Fitting a nanobody to a PPC domain

A protein surface built from beta strands poses a mixed chemical problem: backbone groups need hydrogen-bond partners, while neighbouring side chains can be oily, polar or acidic. The target here, a PPC domain-containing protein from Reinekea sp., presents such a surface, and the binder is a nanobody. All structures and outcomes below are computed rather than measured, so real binding may differ.

Target sequence: QELHYGPVPIAMQSDFLASITGTHDADLYVRFSSSPSTTSYDCRPYNSGSLETCALTAPAGTSSAYVMVRGYSAQASDFELTLTYFPE

Starting nanobody: QVQLQESGGGLVQAGGSLRLSCAASGSISSDYPMGWYRQAPGKEREFVAGINRSGSTSYADSVKGRFTISRDNDTVYLQMNSLKPEDTAVYYCAAHLVRISGRPEELGYWGQGTQVTVSS

Residues are numbered sequentially along each chain, without an antibody numbering scheme. Substitutions are always in the binder, whose three variable loops are CDR1, CDR2 and CDR3. Each mutant is built on and compared with the template, the best design up to that point.

What is the effect of P33A on binding?

Prediction: Positive. In CDR1, P33 rests against target T84 and F86. Alanine keeps these contacts and adds target Y85, while binder H96 gains a hydrogen bond to that tyrosine's backbone. Binder L97 shifts from target T84 to T82, and binder Y37 loses some packing. A small residue without proline's ring may let this strand settle closer. P33A enters the template.

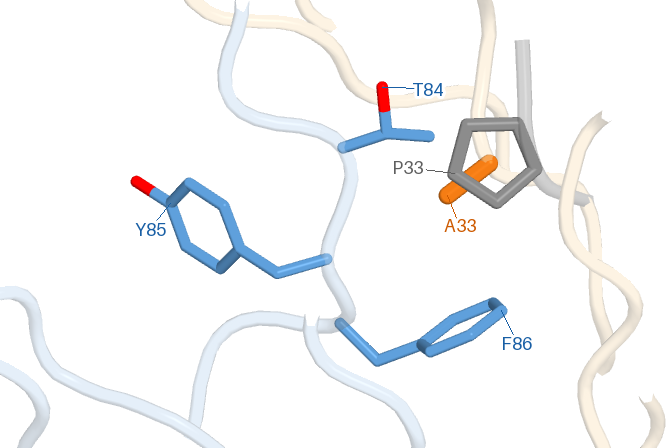
P33A beside target T84, Y85 and F86, with the old side chain gray, the new one orange and target residues blue. Dashes in these pictures mark polar contacts in a single prediction; the discussion ignores those that don't recur across predictions.

Is there reason to worry that I51L+S56K+S58N+I100F harms binding?

Prediction: Yes, binding is expected to worsen. In CDR2, K56 replaces serine's hydrogen bond to target D15 with a salt bridge, N58 bonds to D15 but gives up packing against target S14, and position 51 stays marginal. In CDR3, F100 keeps isoleucine's contacts with target Y5 and L81 and adds L83. These mostly attractive contacts do not explain the decline, and no single substitution can be blamed.

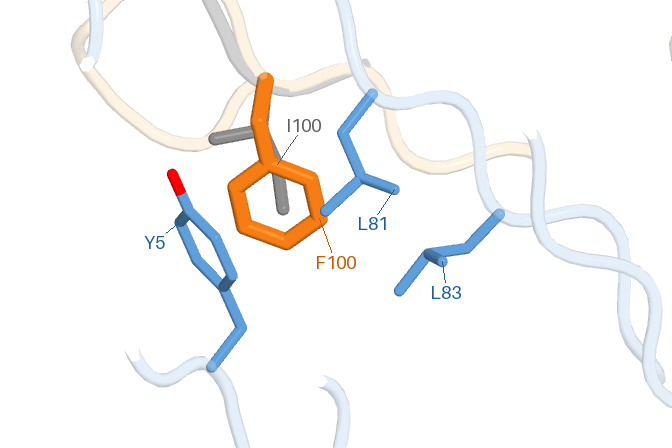
I100F with target Y5, L81 and L83.

Is Y32N better than, worse than or the same as the template?

Prediction: Worse. Tyrosine and asparagine at this CDR1 position each only graze target T84, and the hydrogen bonds gained elsewhere do not account for a loss. The aromatic ring may help support the loop's shape.

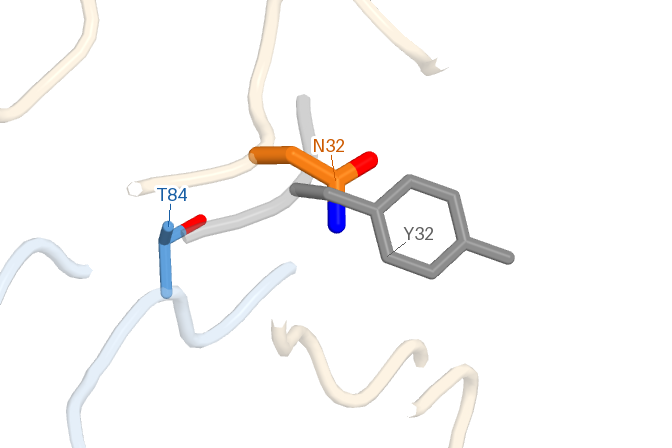
Y32N near target T84.

Weaker or stronger: the binder with Y32M+I51L+S58E+R99K?

Prediction: Weaker. Positions 32 and 51 remain at the fringe of the interface. In CDR3, K99 forms a salt bridge with target E80, which arginine only brushes in this template. In CDR2, however, E58 loses serine's hydrogen bond to the backbone of target D15 and brings a negative charge close to that aspartate. Repulsion is a plausible cost, as is losing Y32, but the mutant cannot separate them.

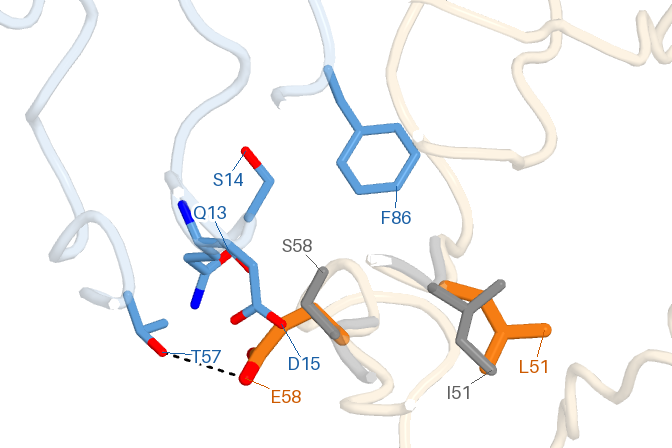
S58E and I51L with target Q13, S14, D15, T57 and F86.

Relative to the template, would N52R raise or lower binding?

Prediction: Lower it, most likely. In CDR2, N52 sits lightly between target D15, L17, T84 and F86. Arginine makes a salt bridge to D15, but neighbouring binder R53 loses its contacts with target L17 and S19, and binder L97 leaves target T82. The long side chain may disturb more than its charge pairing repays.

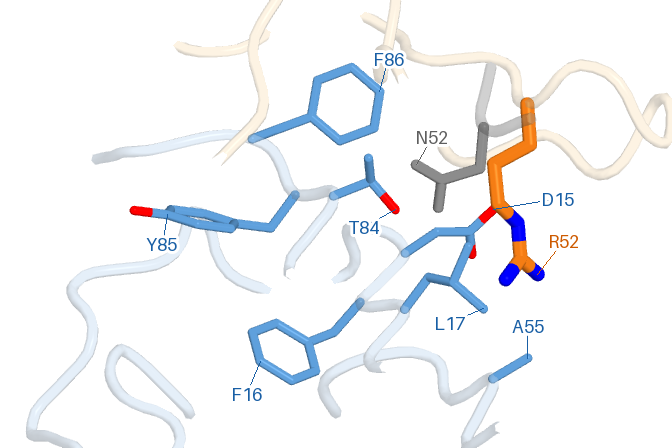
N52R among target D15, F16, L17, T84 and F86.

Is G35F+N52F+H96G+I100E worth making?

Prediction: Probably not; binding is expected to fall sharply. The mutant cannot be placed reliably on the target, so only the old contacts offer clues. G35 in CDR1 and N52 in CDR2 lie near target F86, where added rings could crowd the interface. In CDR3, glycine removes the histidine lying against target Y85 and P87, and glutamate puts a charge where I100 meets target Y5 and L81. Any of these could contribute.

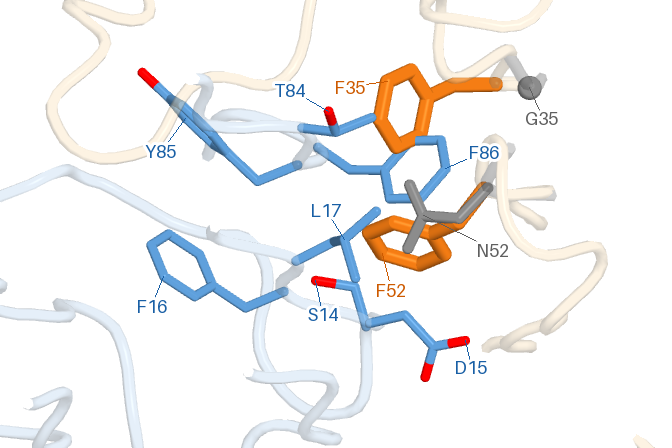
N52F and G35F, laid onto the earlier design's pose, near target D15, L17, T84 and F86.

What is the effect of Y32V+S56G+S58P+V98Y on binding?

Prediction: Strongly negative. In CDR2, G56 and P58 give up the serines' hydrogen bonds to target D15, although proline adds nonpolar contact. In CDR3, Y98 preserves the backbone pairing with target L83 but loses valine's contact with target Y85, and binder H96 loses its bond to the Y85 backbone. V32 remains peripheral. The loss of polar anchors may explain much of the drop.

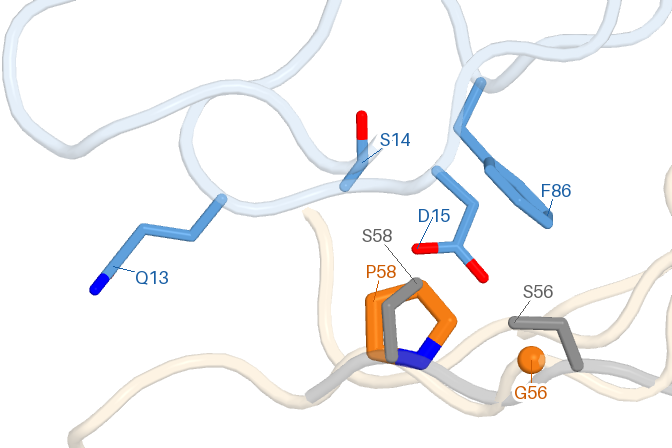
S58P and S56G with target Q13, S14, D15 and F86.

Should we worry that A33Y+G50T+I51L+S58R damages binding?

Prediction: Yes, a large loss is expected, and no dependable binding arrangement emerges. In the template, A33 fits against target T84, Y85 and F86, while G50 and I51 in CDR2 skirt F86. Enlarging positions 33 and 50 may overfill this space. Arginine also replaces the serine bonded to the backbone of target D15, so the cause remains uncertain.

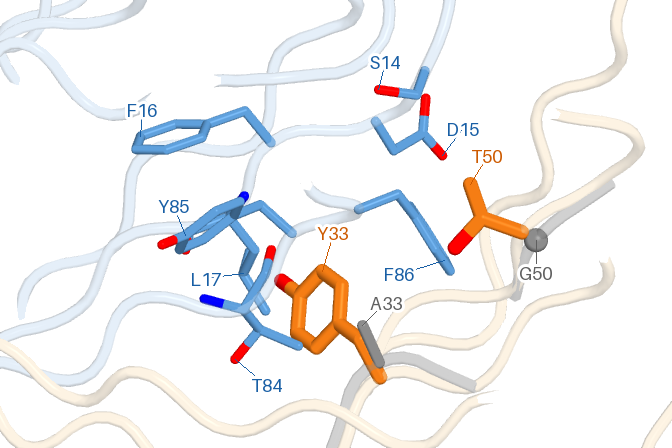
A33Y and G50T, laid onto the earlier design's pose, near target D15, T84, Y85 and F86.

Is D31E+R53Y+Y59D+L97T better than, worse than or the same as the template?

Prediction: About the same. In CDR1, the E31 backbone now bonds to target T84. In CDR2, Y53 retains arginine's contacts with target L17 and S19 and adds T84, while position 59 stays just within reach of target Q13. In CDR3, T97 trades leucine's packing against target T82 for a hydrogen bond to the backbone of target L83. Small gains and losses may cancel, and the template is unchanged.

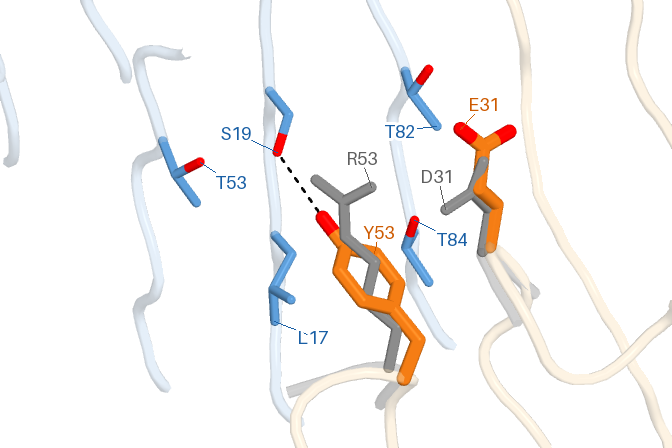
R53Y and D31E with target L17, S19, T82 and T84.

Weaker or stronger: the binder with D31L?

Prediction: Stronger. Neither aspartate nor leucine at this CDR1 position does more than skim target T84. The changes appear nearby: binder R53 gains packing and a hydrogen bond with T84, and binder L97 moves there from target T82. The benefit therefore looks indirect, perhaps from reshaping the loop or removing a negative charge near an acidic target. D31L joins the template.

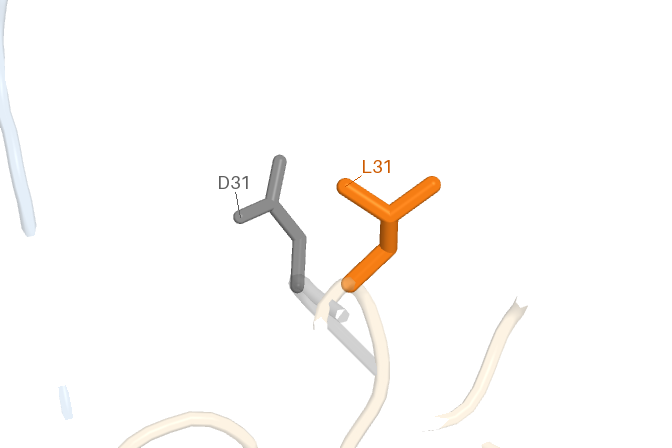
D31L, with no target residue close enough to be drawn.

Relative to the template, would S29D raise or lower binding?

Prediction: Lower it, most likely by a lot. Position 29 in CDR1 has no lasting contact with the target as either residue. Yet binder N52, which in this template engages target L17 and T84, loses those contacts while gaining a hydrogen bond to target D15. The added charge may alter the loop or the binder's seating, though the contacts do not show how.

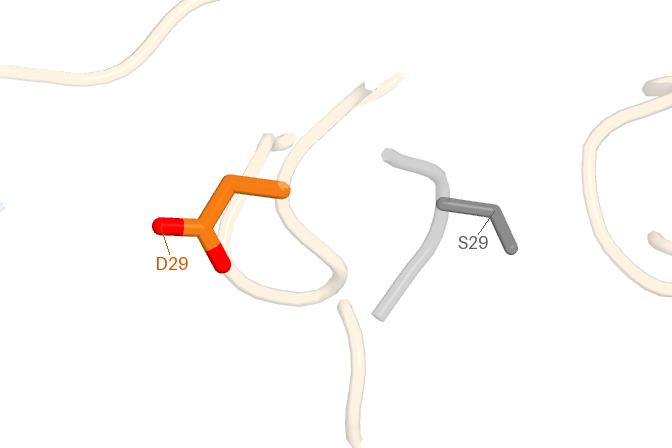
S29D, with the old binder laid onto the new pose and no target residue close enough to be drawn.

Is N52I worth making?

Prediction: Not for binding; little change is expected. Asparagine hydrogen-bonds to target T84 and the backbone of target D15, whereas isoleucine lies against D15, T84 and target F86. Binder R53 lets go of T84 as the binder L31 backbone bonds to it. Compact nonpolar packing apparently compensates for the lost polar contacts. The template keeps N52.

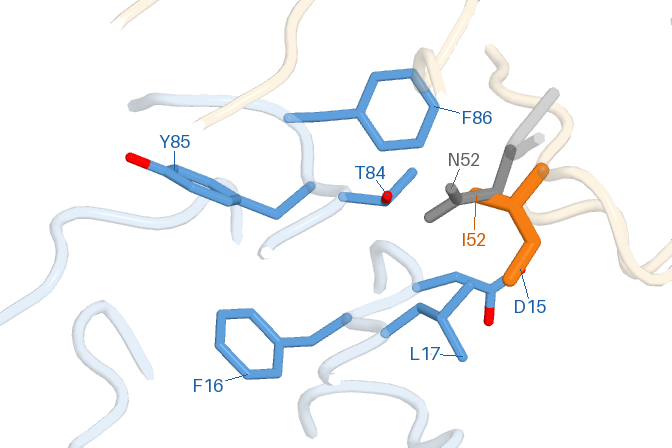
N52I among target D15, L17, T84 and F86.

What is the effect of L31M+N52L+L97G+R99H on binding?

Prediction: Strongly negative. M31 drifts out of contact, and L52 touches target D15 and F86 without asparagine's hydrogen bonds. In CDR3, G97 abandons target T84, and H99 loses the salt bridge that arginine makes to target E80 in this template. Binder R53 also detaches from target L17, S19 and T84. The broad retreat from T84 is a plausible cause, though no substitution is isolated.

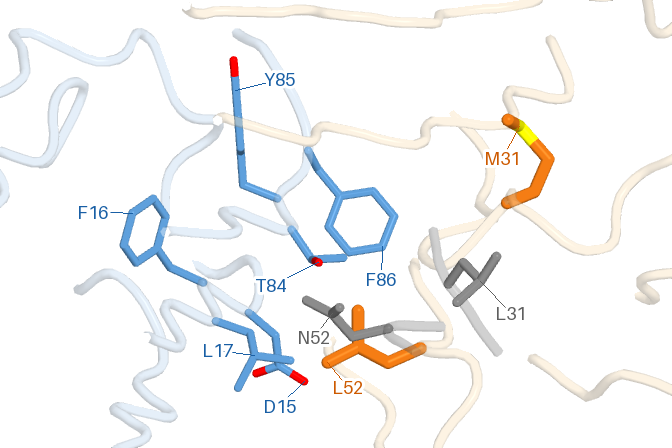
N52L and L31M with target D15, L17, T84 and F86.

Is there reason to worry that R53S+S54N+R99I+L107Y harms binding?

Prediction: No, it should enhance binding. In CDR2, S53 keeps a hydrogen bond to target T84 while giving up arginine's other contacts, and N54 takes over packing against target L17. In CDR3, I99 lies against target E80 without a salt bridge, and position 107 remains away from the target. Isoleucine favors strand conformations and may steady the pairing of CDR3 with the target. The credit belongs to the group, and all four substitutions enter the template.

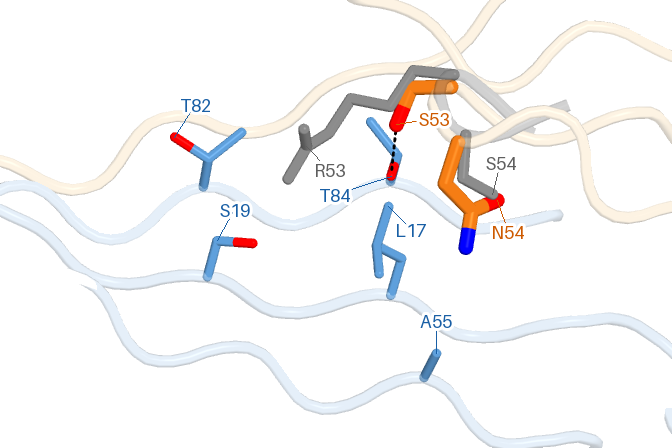
R53S and S54N with target L17, S19, T82 and T84.

Is I100N better than, worse than or the same as the template?

Prediction: Worse. Asparagine keeps the backbone hydrogen bonding to target L81 and the contact with target Y5, but loses isoleucine's packing against L81. A polar amide is probably a poor partner for this oily patch, even with the backbone pairing intact.

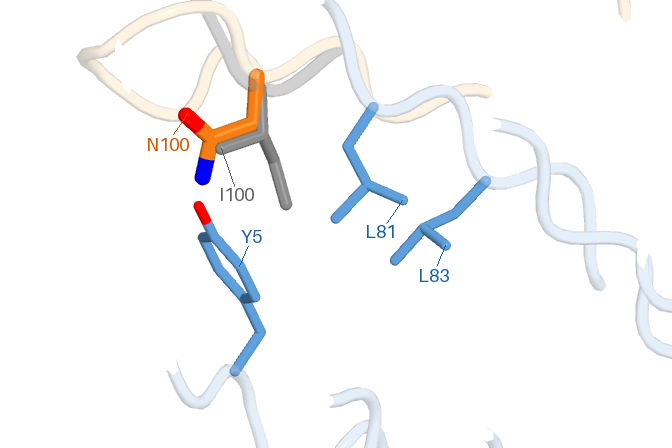
I100N with target Y5, L81 and L83.

Weaker or stronger: the binder with R103G?

Prediction: Neither. This CDR3 position makes no sustained target contact as arginine or glycine, so its side chain appears dispensable. Binder I100 gains contact with target L83 without an appreciable benefit, and the template keeps R103.

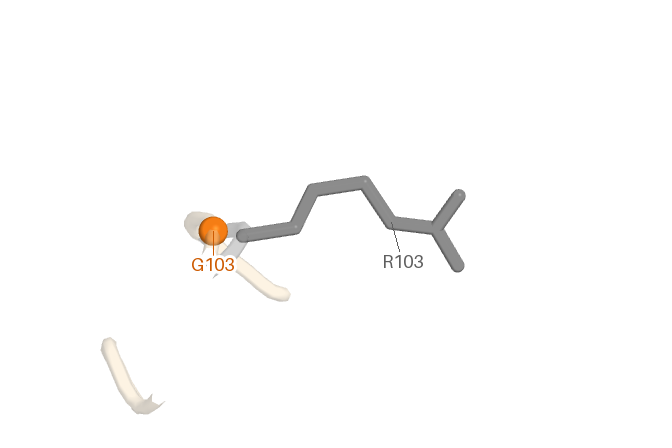
R103G, with no target residue close enough to be drawn.

The best design overall carries D31L+P33A+R53S+S54N+R99I+L107Y. It is predicted to bind far better than the starting nanobody, with a confidently modelled interface.

Final sequence: QVQLQESGGGLVQAGGSLRLSCAASGSISSLYAMGWYRQAPGKEREFVAGINSNGSTSYADSVKGRFTISRDNDTVYLQMNSLKPEDTAVYYCAAHLVIISGRPEEYGYWGQGTQVTVSS

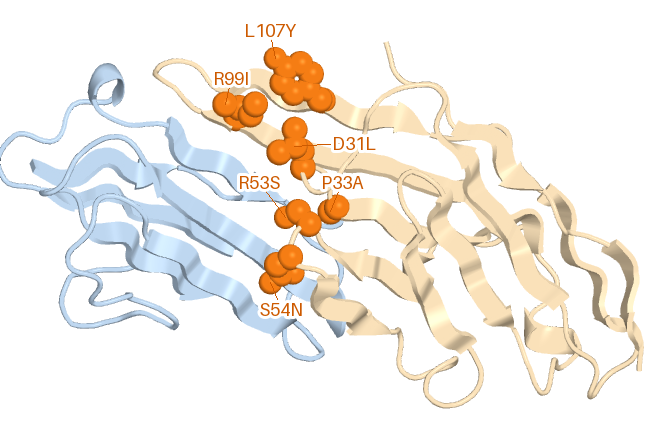
The whole final complex, with the target pale blue, the binder pale orange and side chains that differ from the start as orange spheres.

The predictions favor a binder whose CDR3 extends the target's sheet, with the backbones of V98, I100 and G102 bonding to target L83, L81 and A76. Position 100 suits a hydrophobic side chain such as isoleucine against target Y5 and L81, and position 99 needs no positive charge opposite target E80. Around target T84 to P87, the favored design combines a small A33 with packing from H96, L97 and V98, supported by framework Y37 and F47.

In CDR2, the predictions favor compact residues: asparagine or isoleucine at 52, S53 bonding to target T84, N54 against target L17, and serines at 56 and 58 facing target D15. At the edge of CDR1, they favor keeping S29 and Y32 and using leucine at 31. They argue against aspartate at 29, arginine at 52 and asparagine at 100. Less certainly, since the evidence comes from combined substitutions, they also discourage bulk near target F86 and acid beside target D15. A new salt bridge alone is no assurance of a predicted gain at this site.